The starting design is a 76-residue minibinder modelled against an S1 motif domain-containing protein from Streptomycetaceae. It rests on the target through its first helix, its third helix and the loop at its C-terminus.

Target sequence: MGGLPEHPELWAFLEALARGEALSGTVAAIERFGVFVALDHGPAHPLFPGVGFITYPELAWQRFVKASGVVQVGQRVTCEFLQFDTGNLEARLSLRAMQPDPFQEFADRAAVGRNCAAR

Starting design: QSYEELSDKKLKQLINEYKKFLQFILDNYYDKLSDEKKKSLEDVKKAIKENPNDDDYVFETLVDRIFAFPEYLYLQ

Structure prediction before any mutation:
């Protein structure tokens, strides 16, 4: 899978994304290792069915038995952009981040889950 | 080159990422964890060591045991 020289438009699109921004798309495939999302904007991925990728921990706060119980192929989703995975030319996404955090009291008591001054 | 081959490679990549995250937790936060969580992480290490070539089992074990406690996601 190529990098910048082979896919400059996709690289530029992903590089321009800001951590934490909301991205919308359609669930393109559910695999045993995660969920691919075809984003509404930007170039297609050269190999995977979507530029967006959600790992299973990022699907929901609650435990689940299978991903098809949380999302379905064809479903519209809005996710938080976590980071550009340059090795796979993909946008790592979180669906869980768009949901109310049931562990907010713990996170506040951990006092430091984030380095969150002006960030 | 096939989607199936790339999917297998991606599974192995994610296993490696989650093993690194396991090690990060062990190196930086282990002493702050409850006994239950300490035991769960030690059981993950043992399960992976005993079944190193079963990628689906290893992946499921890492996901189920580490991310059963979503507060770990705040440790990054």
């Amino acid at each position: 899978m190529g990098g910048l020289p082979e896919h400059p438009e996709l690289w530029a699109f992903l590089e321009a994304l800001a951590r934490g921004e909301a991205l919308s798309g359609t669930v393109a495939a559910i695999e045993r290792f995660g969920v691919f999302v075809a984003l509404d904007h930007g170039p297609a991925h050269p190999l995977f069915p979507g530029v967006g990728f959600i790992t299973y921990p990022e699907l929901a706060w609650q435990r689940f038995v299978k991903a098809s119980g949380v999302v379905q192929v064809g479903q519209r989703v809005t996710c938080e952009f976590l980071q550009f995975d340059t090795g796979n030319l993909e946008a790592r996404l979180s669906l869980r981040a768009m949901q109310p955090d049931p562990f907010q009291e713990f996170a506040d008591r951990a006092a430091v889950g984030r380095n969150c001054a002006a960030r | 080159q096939s989607y199936e081959e790339l999917s297998d490679k991606k599974l192995k990549q994610l296993i490696n990422e989650y093993k690194k995250f396991l090690q990060f937790i062990l190196d930086n936060y282990y002493d702050k964890l409850s006994d239950e969580k300490k035991k769960s992480l030690e059981d993950v290490k043992k399960a992976i060591k005993e079944n190193p070539n079963d990628d689906d089992y290893v992946f499921e074990t890492l996901v189920d045991r580490i991310f059963a406690f979503p507060e770990y996601l705040y440790l990054q």

On the binder's first helix, Tyr3, Leu6, Lys10, Leu11 and Leu14 cover an aromatic patch formed by target Phe33, Phe36, Phe48 and Phe53. Salt bridges surround it: binder Lys10 pairs with target Glu90, Glu17 with target Arg92, and both Asp8 and Asp56 with target Arg32. The third helix sets Phe59 against target Phe33 and Tyr56, and Phe67 against target Pro57, while the loop reaches target Trp61, Arg96, Phe103 and Phe106.

All structures and outcomes here are computational predictions, not measurements. Each step alters the reference, meaning the best design so far, and is judged against it.

## Step 1: Glu17

Changing Glu17 to Arg, on the first helix, is expected to give a weaker binder. The glutamate lies near the like-charged target Asp85 but forms a salt bridge with target Arg92. Arginine replaces that bridge with two neighbouring positive charges, which suggests that complementing Arg92 matters more than avoiding Asp85.

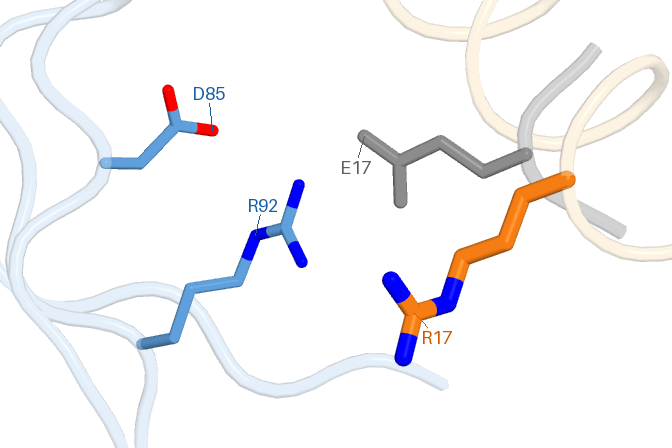
Glu17 to Arg, with the old side chain in gray, the new one in orange, and target Asp85 and Arg92 in blue. These views use one predicted model apiece and draw its polar contacts as dashes; some don't hold up in repeat predictions, and the text doesn't count them.

## Step 2: Leu14

With Leu14 changed to Phe, the design is expected to be a weaker binder. Leucine touches target Phe33 and Phe53. The ring keeps Phe53 but trades Phe33 for target Thr55 and Arg92, and binder Glu17 loses its salt bridge to Arg92. The added bulk probably disturbs that neighbouring pair.

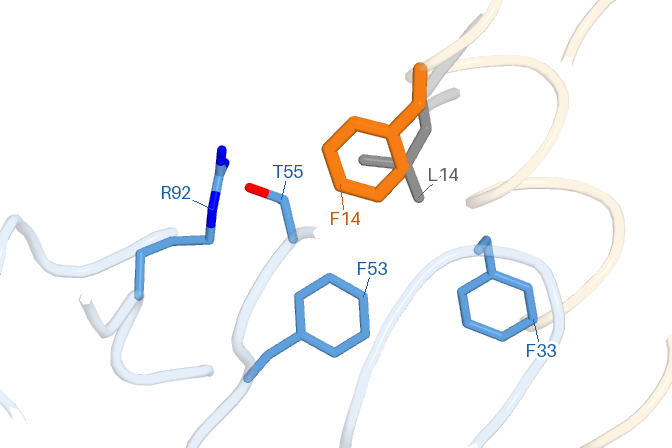
Leu14 to Phe, among target Phe33, Phe53, Thr55 and Arg92.

## Step 3: Leu14 and Leu73

A weaker binder is expected from Leu14 to Arg combined with Leu73 to Ala. The variant cannot be placed reliably, so its contacts are unknown. Putting a charge beside target Phe33 and Phe53 could be costly, as could trimming the loop side chain that leans on target Arg96.

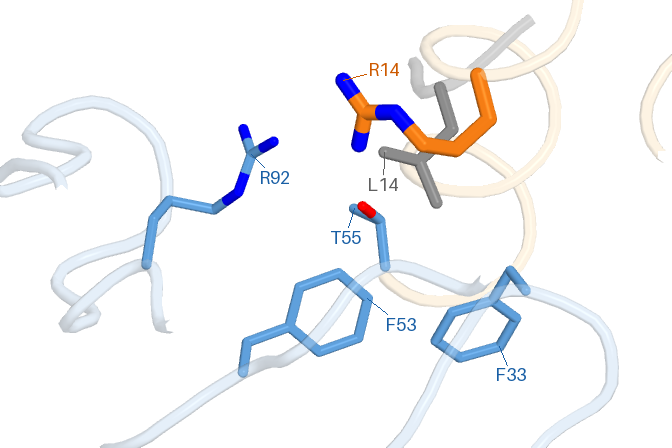
Leu14 to Arg, with target Phe33, Phe53, Thr55 and Arg92.

## Step 4: Glu71 and Tyr74

Two loop changes, Glu71 to Lys and Tyr74 to Trp, are expected to make a weaker binder. Glu71 lies against target Phe106, whereas lysine finds no lasting partner. Tyr74 touches target Trp61 and Ala107 and hydrogen-bonds to Asp101, whereas tryptophan meets target Thr55. The binder shifts and its Leu73 leaves target Arg96; either change could be responsible.

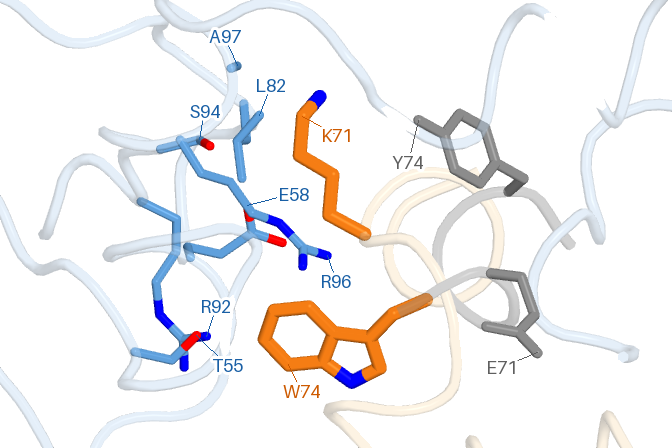
Tyr74 to Trp and Glu71 to Lys near target Thr55, Glu58 and Arg96, with the old binder laid onto the new pose.

## Step 5: Asp56 and Asp64

Asp56 to Gln with Asp64 to Val, both on the third helix, is expected to yield a much weaker binder. No dependable pose emerges. Glutamine removes the charge that pairs with target Arg32, and valine removes an acid that grazes target Arg63. Poorer charge matching is a plausible cause, though the two effects cannot be separated.

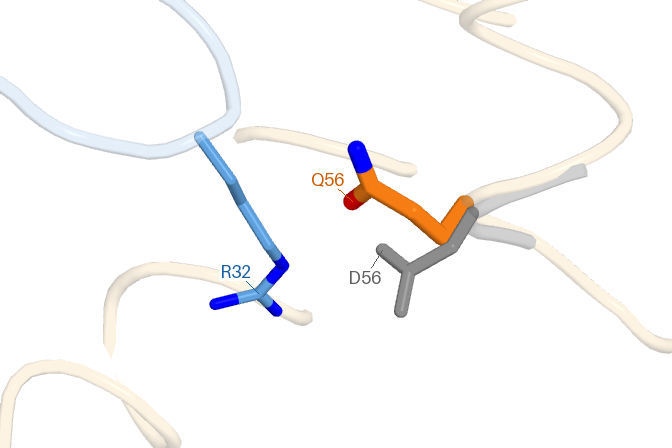
Asp56 to Gln beside target Arg32, with the variant laid onto the earlier pose.

## Step 6: Pro70

The loop change Pro70 to Val is expected to produce a weaker binder. Both residues contact target Phe103. Elsewhere, binder Tyr18 gains a hydrogen bond to target Thr55, but Leu11 loses its packing with target Phe33 and binder Arg65 approaches the like-charged target Arg63. Proline's restricted backbone may help position the binder in a way valine cannot.

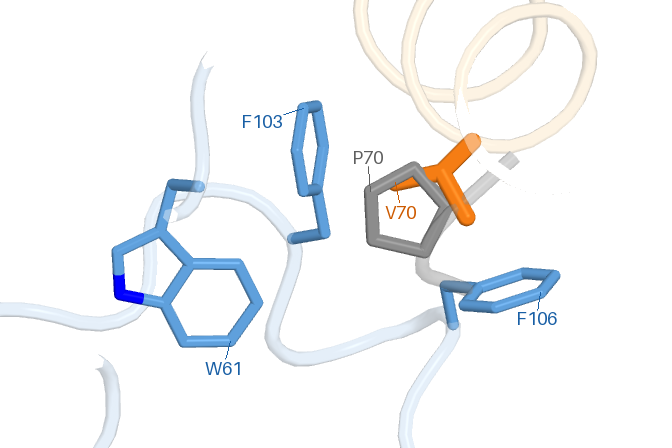
Pro70 to Val, with target Trp61, Phe103 and Phe106.

## Step 7: Ala68 and Glu71

After Ala68 to Ser and Glu71 to Gln, the design is expected to be a weaker binder. Serine loses alanine's glancing contact with target Arg63, and glutamine leaves target Phe106 to skim Glu58 and Arg96. Binder Leu73 also parts from target Arg96, and Tyr74 from target Trp61 and Asp101, so these mild changes together appear to loosen the loop.

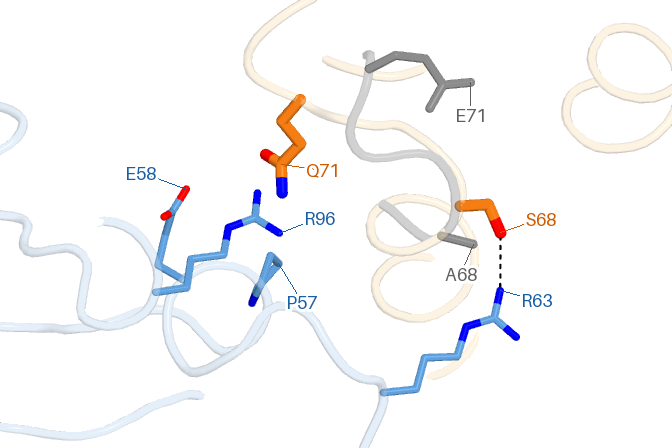
Glu71 to Gln and Ala68 to Ser near target Pro57, Glu58, Arg63 and Arg96, with the old binder laid onto the new pose.

## Step 8: Tyr18 and Asp56

Pairing Tyr18 to Asn with Asp56 to Arg is expected to give a far weaker binder. Its placement is uncertain. In the reference, Tyr18 only brushes target Thr55 and Pro57, while Asp56 pairs with target Arg32. Reversing that charge probably brings repulsion, although losing the aromatic ring may also contribute.

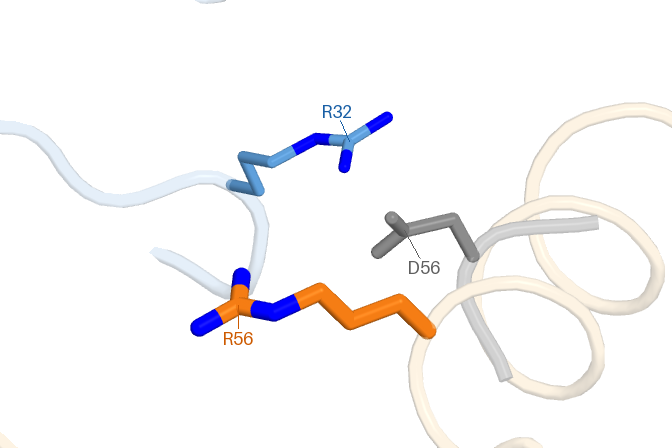
Asp56 to Arg, beside target Arg32.

## Step 9: Lys32

Changing Lys32 to Glu, on the first helix, is expected to make a much stronger binder, and this variant becomes the reference. Neither side chain keeps contact with the target. Elsewhere, binder Ile66 gains target Pro57 and Phe67 gains target Gln62, while Leu11 loosens from target Phe33 and Tyr74 loses its hydrogen bond to target Asp101. These contacts do not explain so large a gain; an indirect effect of charge is possible.

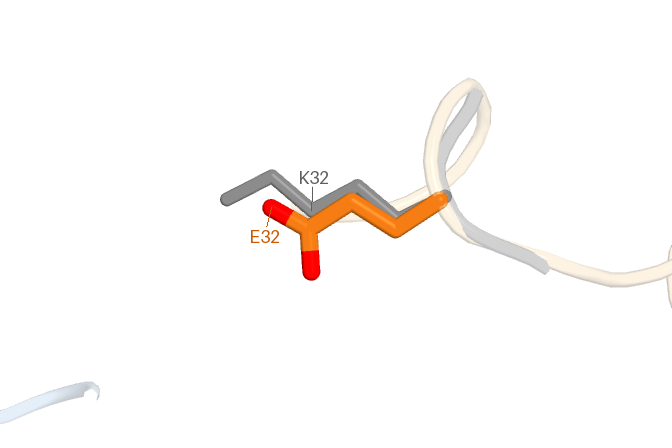
Lys32 to Glu, with the old binder laid onto the new pose and no target residue near enough to draw.

## Step 10: Lys10 and Leu11

Lys10 to Arg and Leu11 to Ile together are expected to give a stronger binder, and both are carried forward. Arginine preserves the salt bridge to target Glu90 and the contact with Phe33, exchanging target Phe36, Phe48 and Phe53 for Asn88. Isoleucine settles against target Arg32 and Phe33, which leucine hardly reaches in the reference. That closer fit may help, but neither change is tested alone.

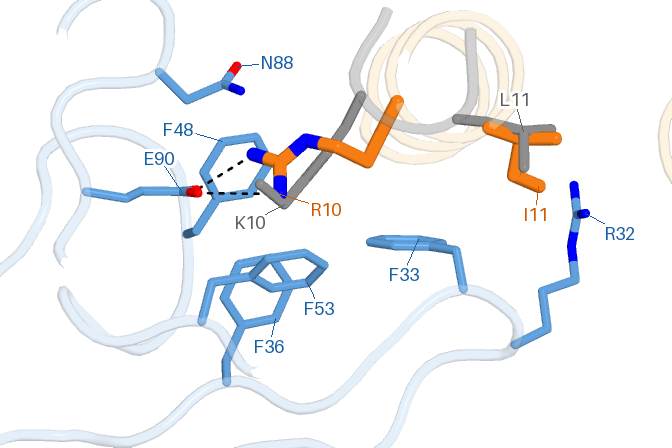
Lys10 to Arg and Leu11 to Ile, with target residues including Arg32, Phe33, Asn88 and Glu90.

## Step 11: Leu6 and Tyr72

A much weaker binder is expected when Leu6 to Val accompanies Tyr72 to Phe. Valine still reaches target Phe48, but the loop's new phenylalanine loses tyrosine's hold on target Phe106. The binder moves, separating its Leu14, Ile66 and Phe67 from target Phe53, Pro57 and Gln62, respectively. Two small trims seem enough to unseat both contacting helices.

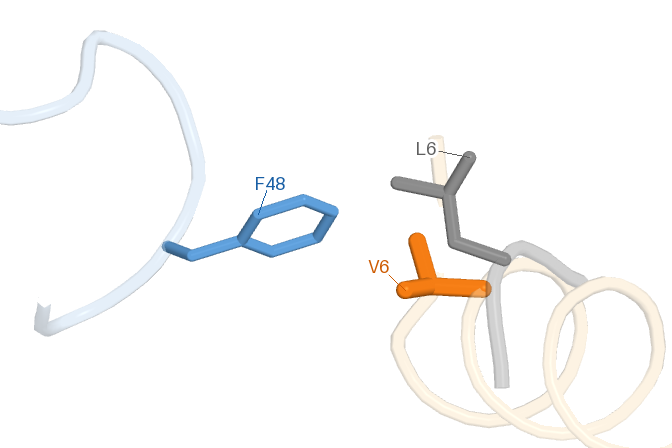
Leu6 to Val, beside target Phe48.

## Step 12: Asp56

On its own, Asp56 to His is expected to make a far weaker binder. Histidine touches target Arg32 and hydrogen-bonds to it, but the salt bridge is gone. The pose shifts, binder Asp8 loses its own bridge to Arg32, and Phe67 leaves target Gln62 and Arg63. A hydrogen bond is apparently no substitute for negative charge here.

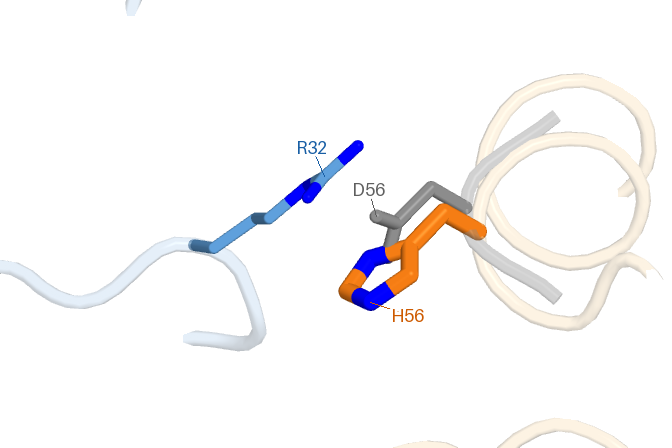
Asp56 to His, beside target Arg32.

## Step 13: Glu71 and Tyr74

The variant carrying Glu71 to Pro and Tyr74 to His is expected to be a much weaker binder. Position 71 moves from target Phe103 and Phe106 to Trp61, which binder Pro70 no longer touches. Histidine retains neither of tyrosine's contacts, with target Trp61 and Arg96. A second consecutive proline may reshape the loop, or the smaller ring may fit poorly.

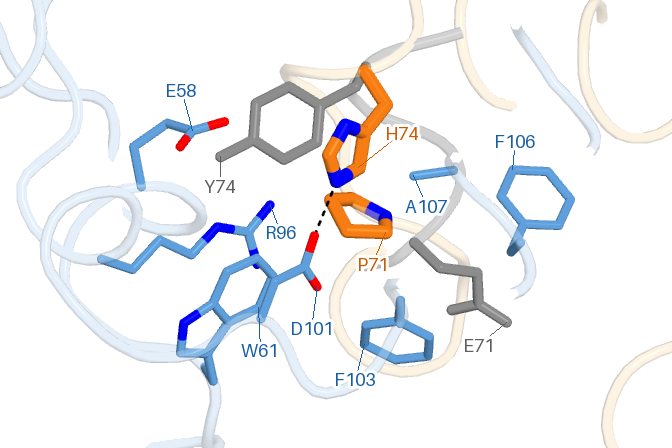
Tyr74 to His and Glu71 to Pro, with target residues including Trp61, Arg96, Phe103 and Phe106.

## Step 14: Arg10

Changing Arg10 to Asn is expected to leave a far weaker binder. No trustworthy pose is found. Arginine lies against target Phe33 and Asn88 while pairing with Glu90, and the short, neutral asparagine cannot form that salt bridge. The position probably needs reach, positive charge or both.

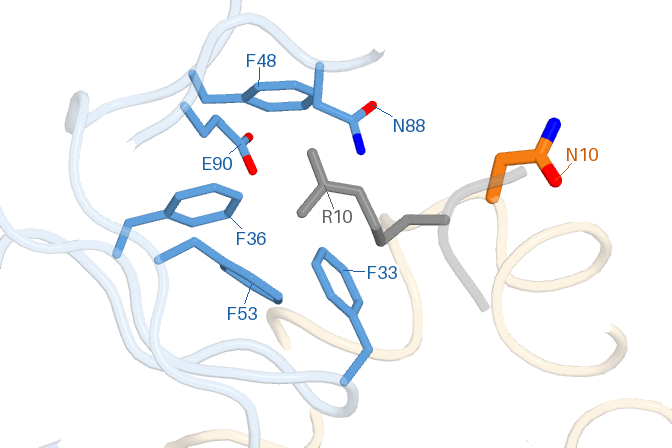
Arg10 to Asn near target Phe33, Asn88 and Glu90, with the variant laid onto the earlier pose.

## Step 15: Tyr3 and Arg10

With Tyr3 to Phe and Arg10 to Lys, a much weaker binder is expected. Phenylalanine still touches target Glu31 and Phe48 and adds Phe36, but lacks the hydroxyl that bonds to Glu31. Lysine keeps the bridge to target Glu90 while trading Asn88 for Phe48 and Phe53. Binder Asp8 also loses its bridge to target Arg32. The missing polar links may explain the decline, which cannot be assigned to one change.

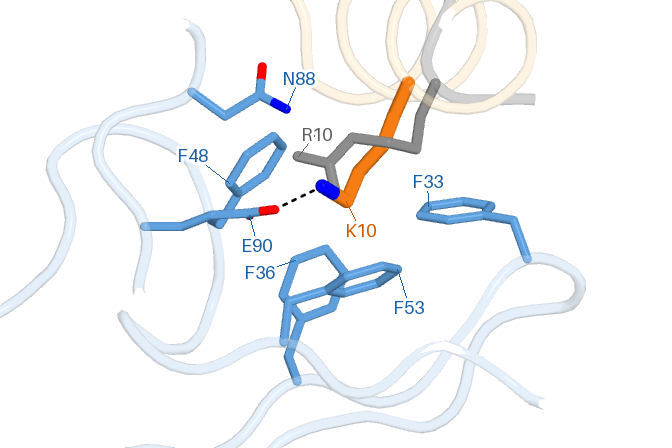
Arg10 to Lys, with target residues including Phe33, Phe48, Asn88 and Glu90.

## Step 16: Tyr18 and Ala68

Tyr18 to Phe with Ala68 to Asp is expected to yield a stronger binder, and both enter the reference. Phenylalanine keeps tyrosine's contact with target Pro57 and adds Thr55. Where alanine has no lasting partner, aspartate forms a salt bridge with target Arg63, to which binder Asp64 also gains a backbone hydrogen bond. Both the broader packing and the new charge pair plausibly contribute.

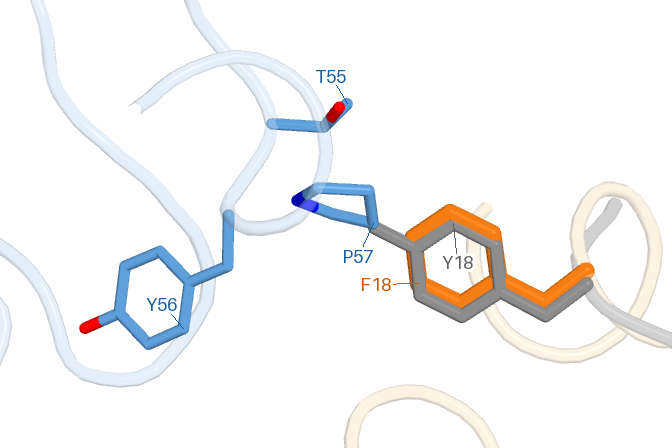
Tyr18 to Phe, with target Thr55, Tyr56 and Pro57.

## Step 17: Phe59

After Phe59 to Leu, on the third helix, the binder is expected to be about as strong as the reference, which stays in place. Leucine meets target Phe33 just as phenylalanine does, and some packing is added elsewhere, including binder Leu6 on target Leu47. An aromatic ring seems unnecessary at this position.

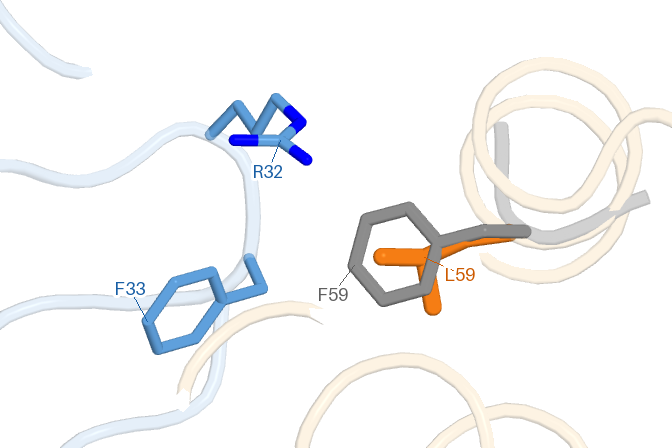
Phe59 to Leu, beside target Arg32 and Phe33.

## Step 18: Phe67 and Leu75

Combining Phe67 to Gly with Leu75 to Glu is expected to give a far weaker binder. Phe67 spans target Pro57 and the stretch from Trp61 to Phe64, and Leu75 rests on target Phe106; their replacements scarcely reach the target. The binder shifts, and its Pro70, Glu71 and Tyr72 lose contacts too. The loss of hydrophobic surface is a likely cause, and glycine may also destabilize the helix.

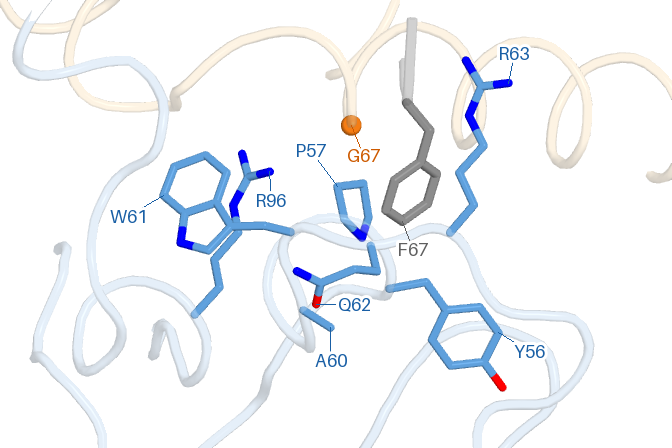
Phe67 to Gly, with target residues including Pro57, Trp61, Gln62, Arg63 and Arg96.

## Step 19: Phe59 and Tyr74

Phe59 to Tyr with Tyr74 to Lys is expected to give a binder of similar strength, and neither change is kept. Tyr59 retains target Phe33 and adds a hydrogen bond to the backbone of target Arg32. Lys74 exchanges hydrogen bonds to target Glu58, Ser94 and Arg96 for a salt bridge with Asp101. The first helix loses some contacts, including the bridge from Asp8 to target Arg32, so gains and losses may cancel.

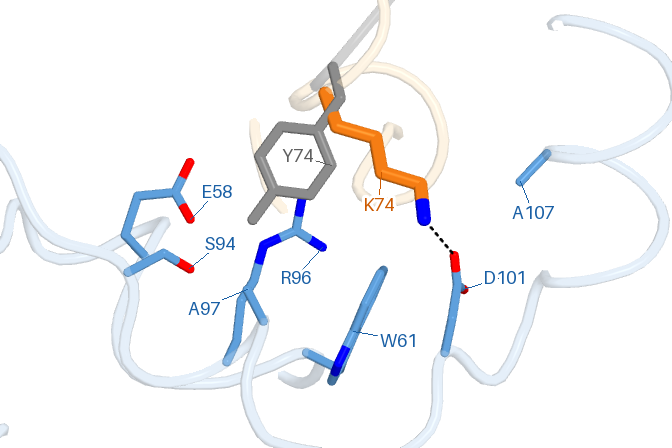
Tyr74 to Lys, with target residues including Glu58, Ser94, Arg96 and Asp101.

## The final design

The best design is the reference from step 16, which is expected to be a much stronger binder than the start and has a confidently predicted interface. It carries Lys10 to Arg, Leu11 to Ile, Tyr18 to Phe, Lys32 to Glu and Ala68 to Asp.

Final sequence: QSYEELSDKRIKQLINEFKKFLQFILDNYYDELSDEKKKSLEDVKKAIKENPNDDDYVFETLVDRIFDFPEYLYLQ

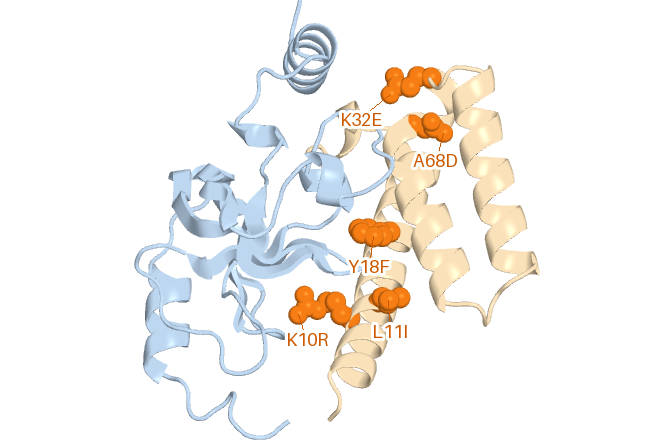
The whole final complex, with the target in pale blue, the binder in pale orange and the side chains that differ from the start as orange spheres.

## What the predictions favor

The predictions favor hydrophobic cover for target Phe33, Phe48 and Phe53, supplied by binder Tyr3, Leu6, Ile11, Leu14 and Phe59. Fit matters at position 14, where leucine is preferred to phenylalanine, whereas position 59 accepts either. A second hydrophobic group, binder Phe18, Ile66 and Phe67, gathers around target Pro57.

Around these patches they favor matching charges: a long, positive side chain at binder position 10 for target Glu90, and acids at 8 and 56 for target Arg32, at 17 for target Arg92, and at 64 and 68 for target Arg63. Single changes support this most directly at positions 10, 17 and 56. Glutamate is also favored at binder position 32, although it lies outside the interface.

In the loop, they favor proline at 70 and neighbours that stay against target Trp61, Arg96, Phi103 and Phe106. The changes to avoid are those that neutralize or reverse a paired charge on the helices, crowd position 14, strip large hydrophobic side chains from the interface, or draw the loop away from the target's aromatic rings.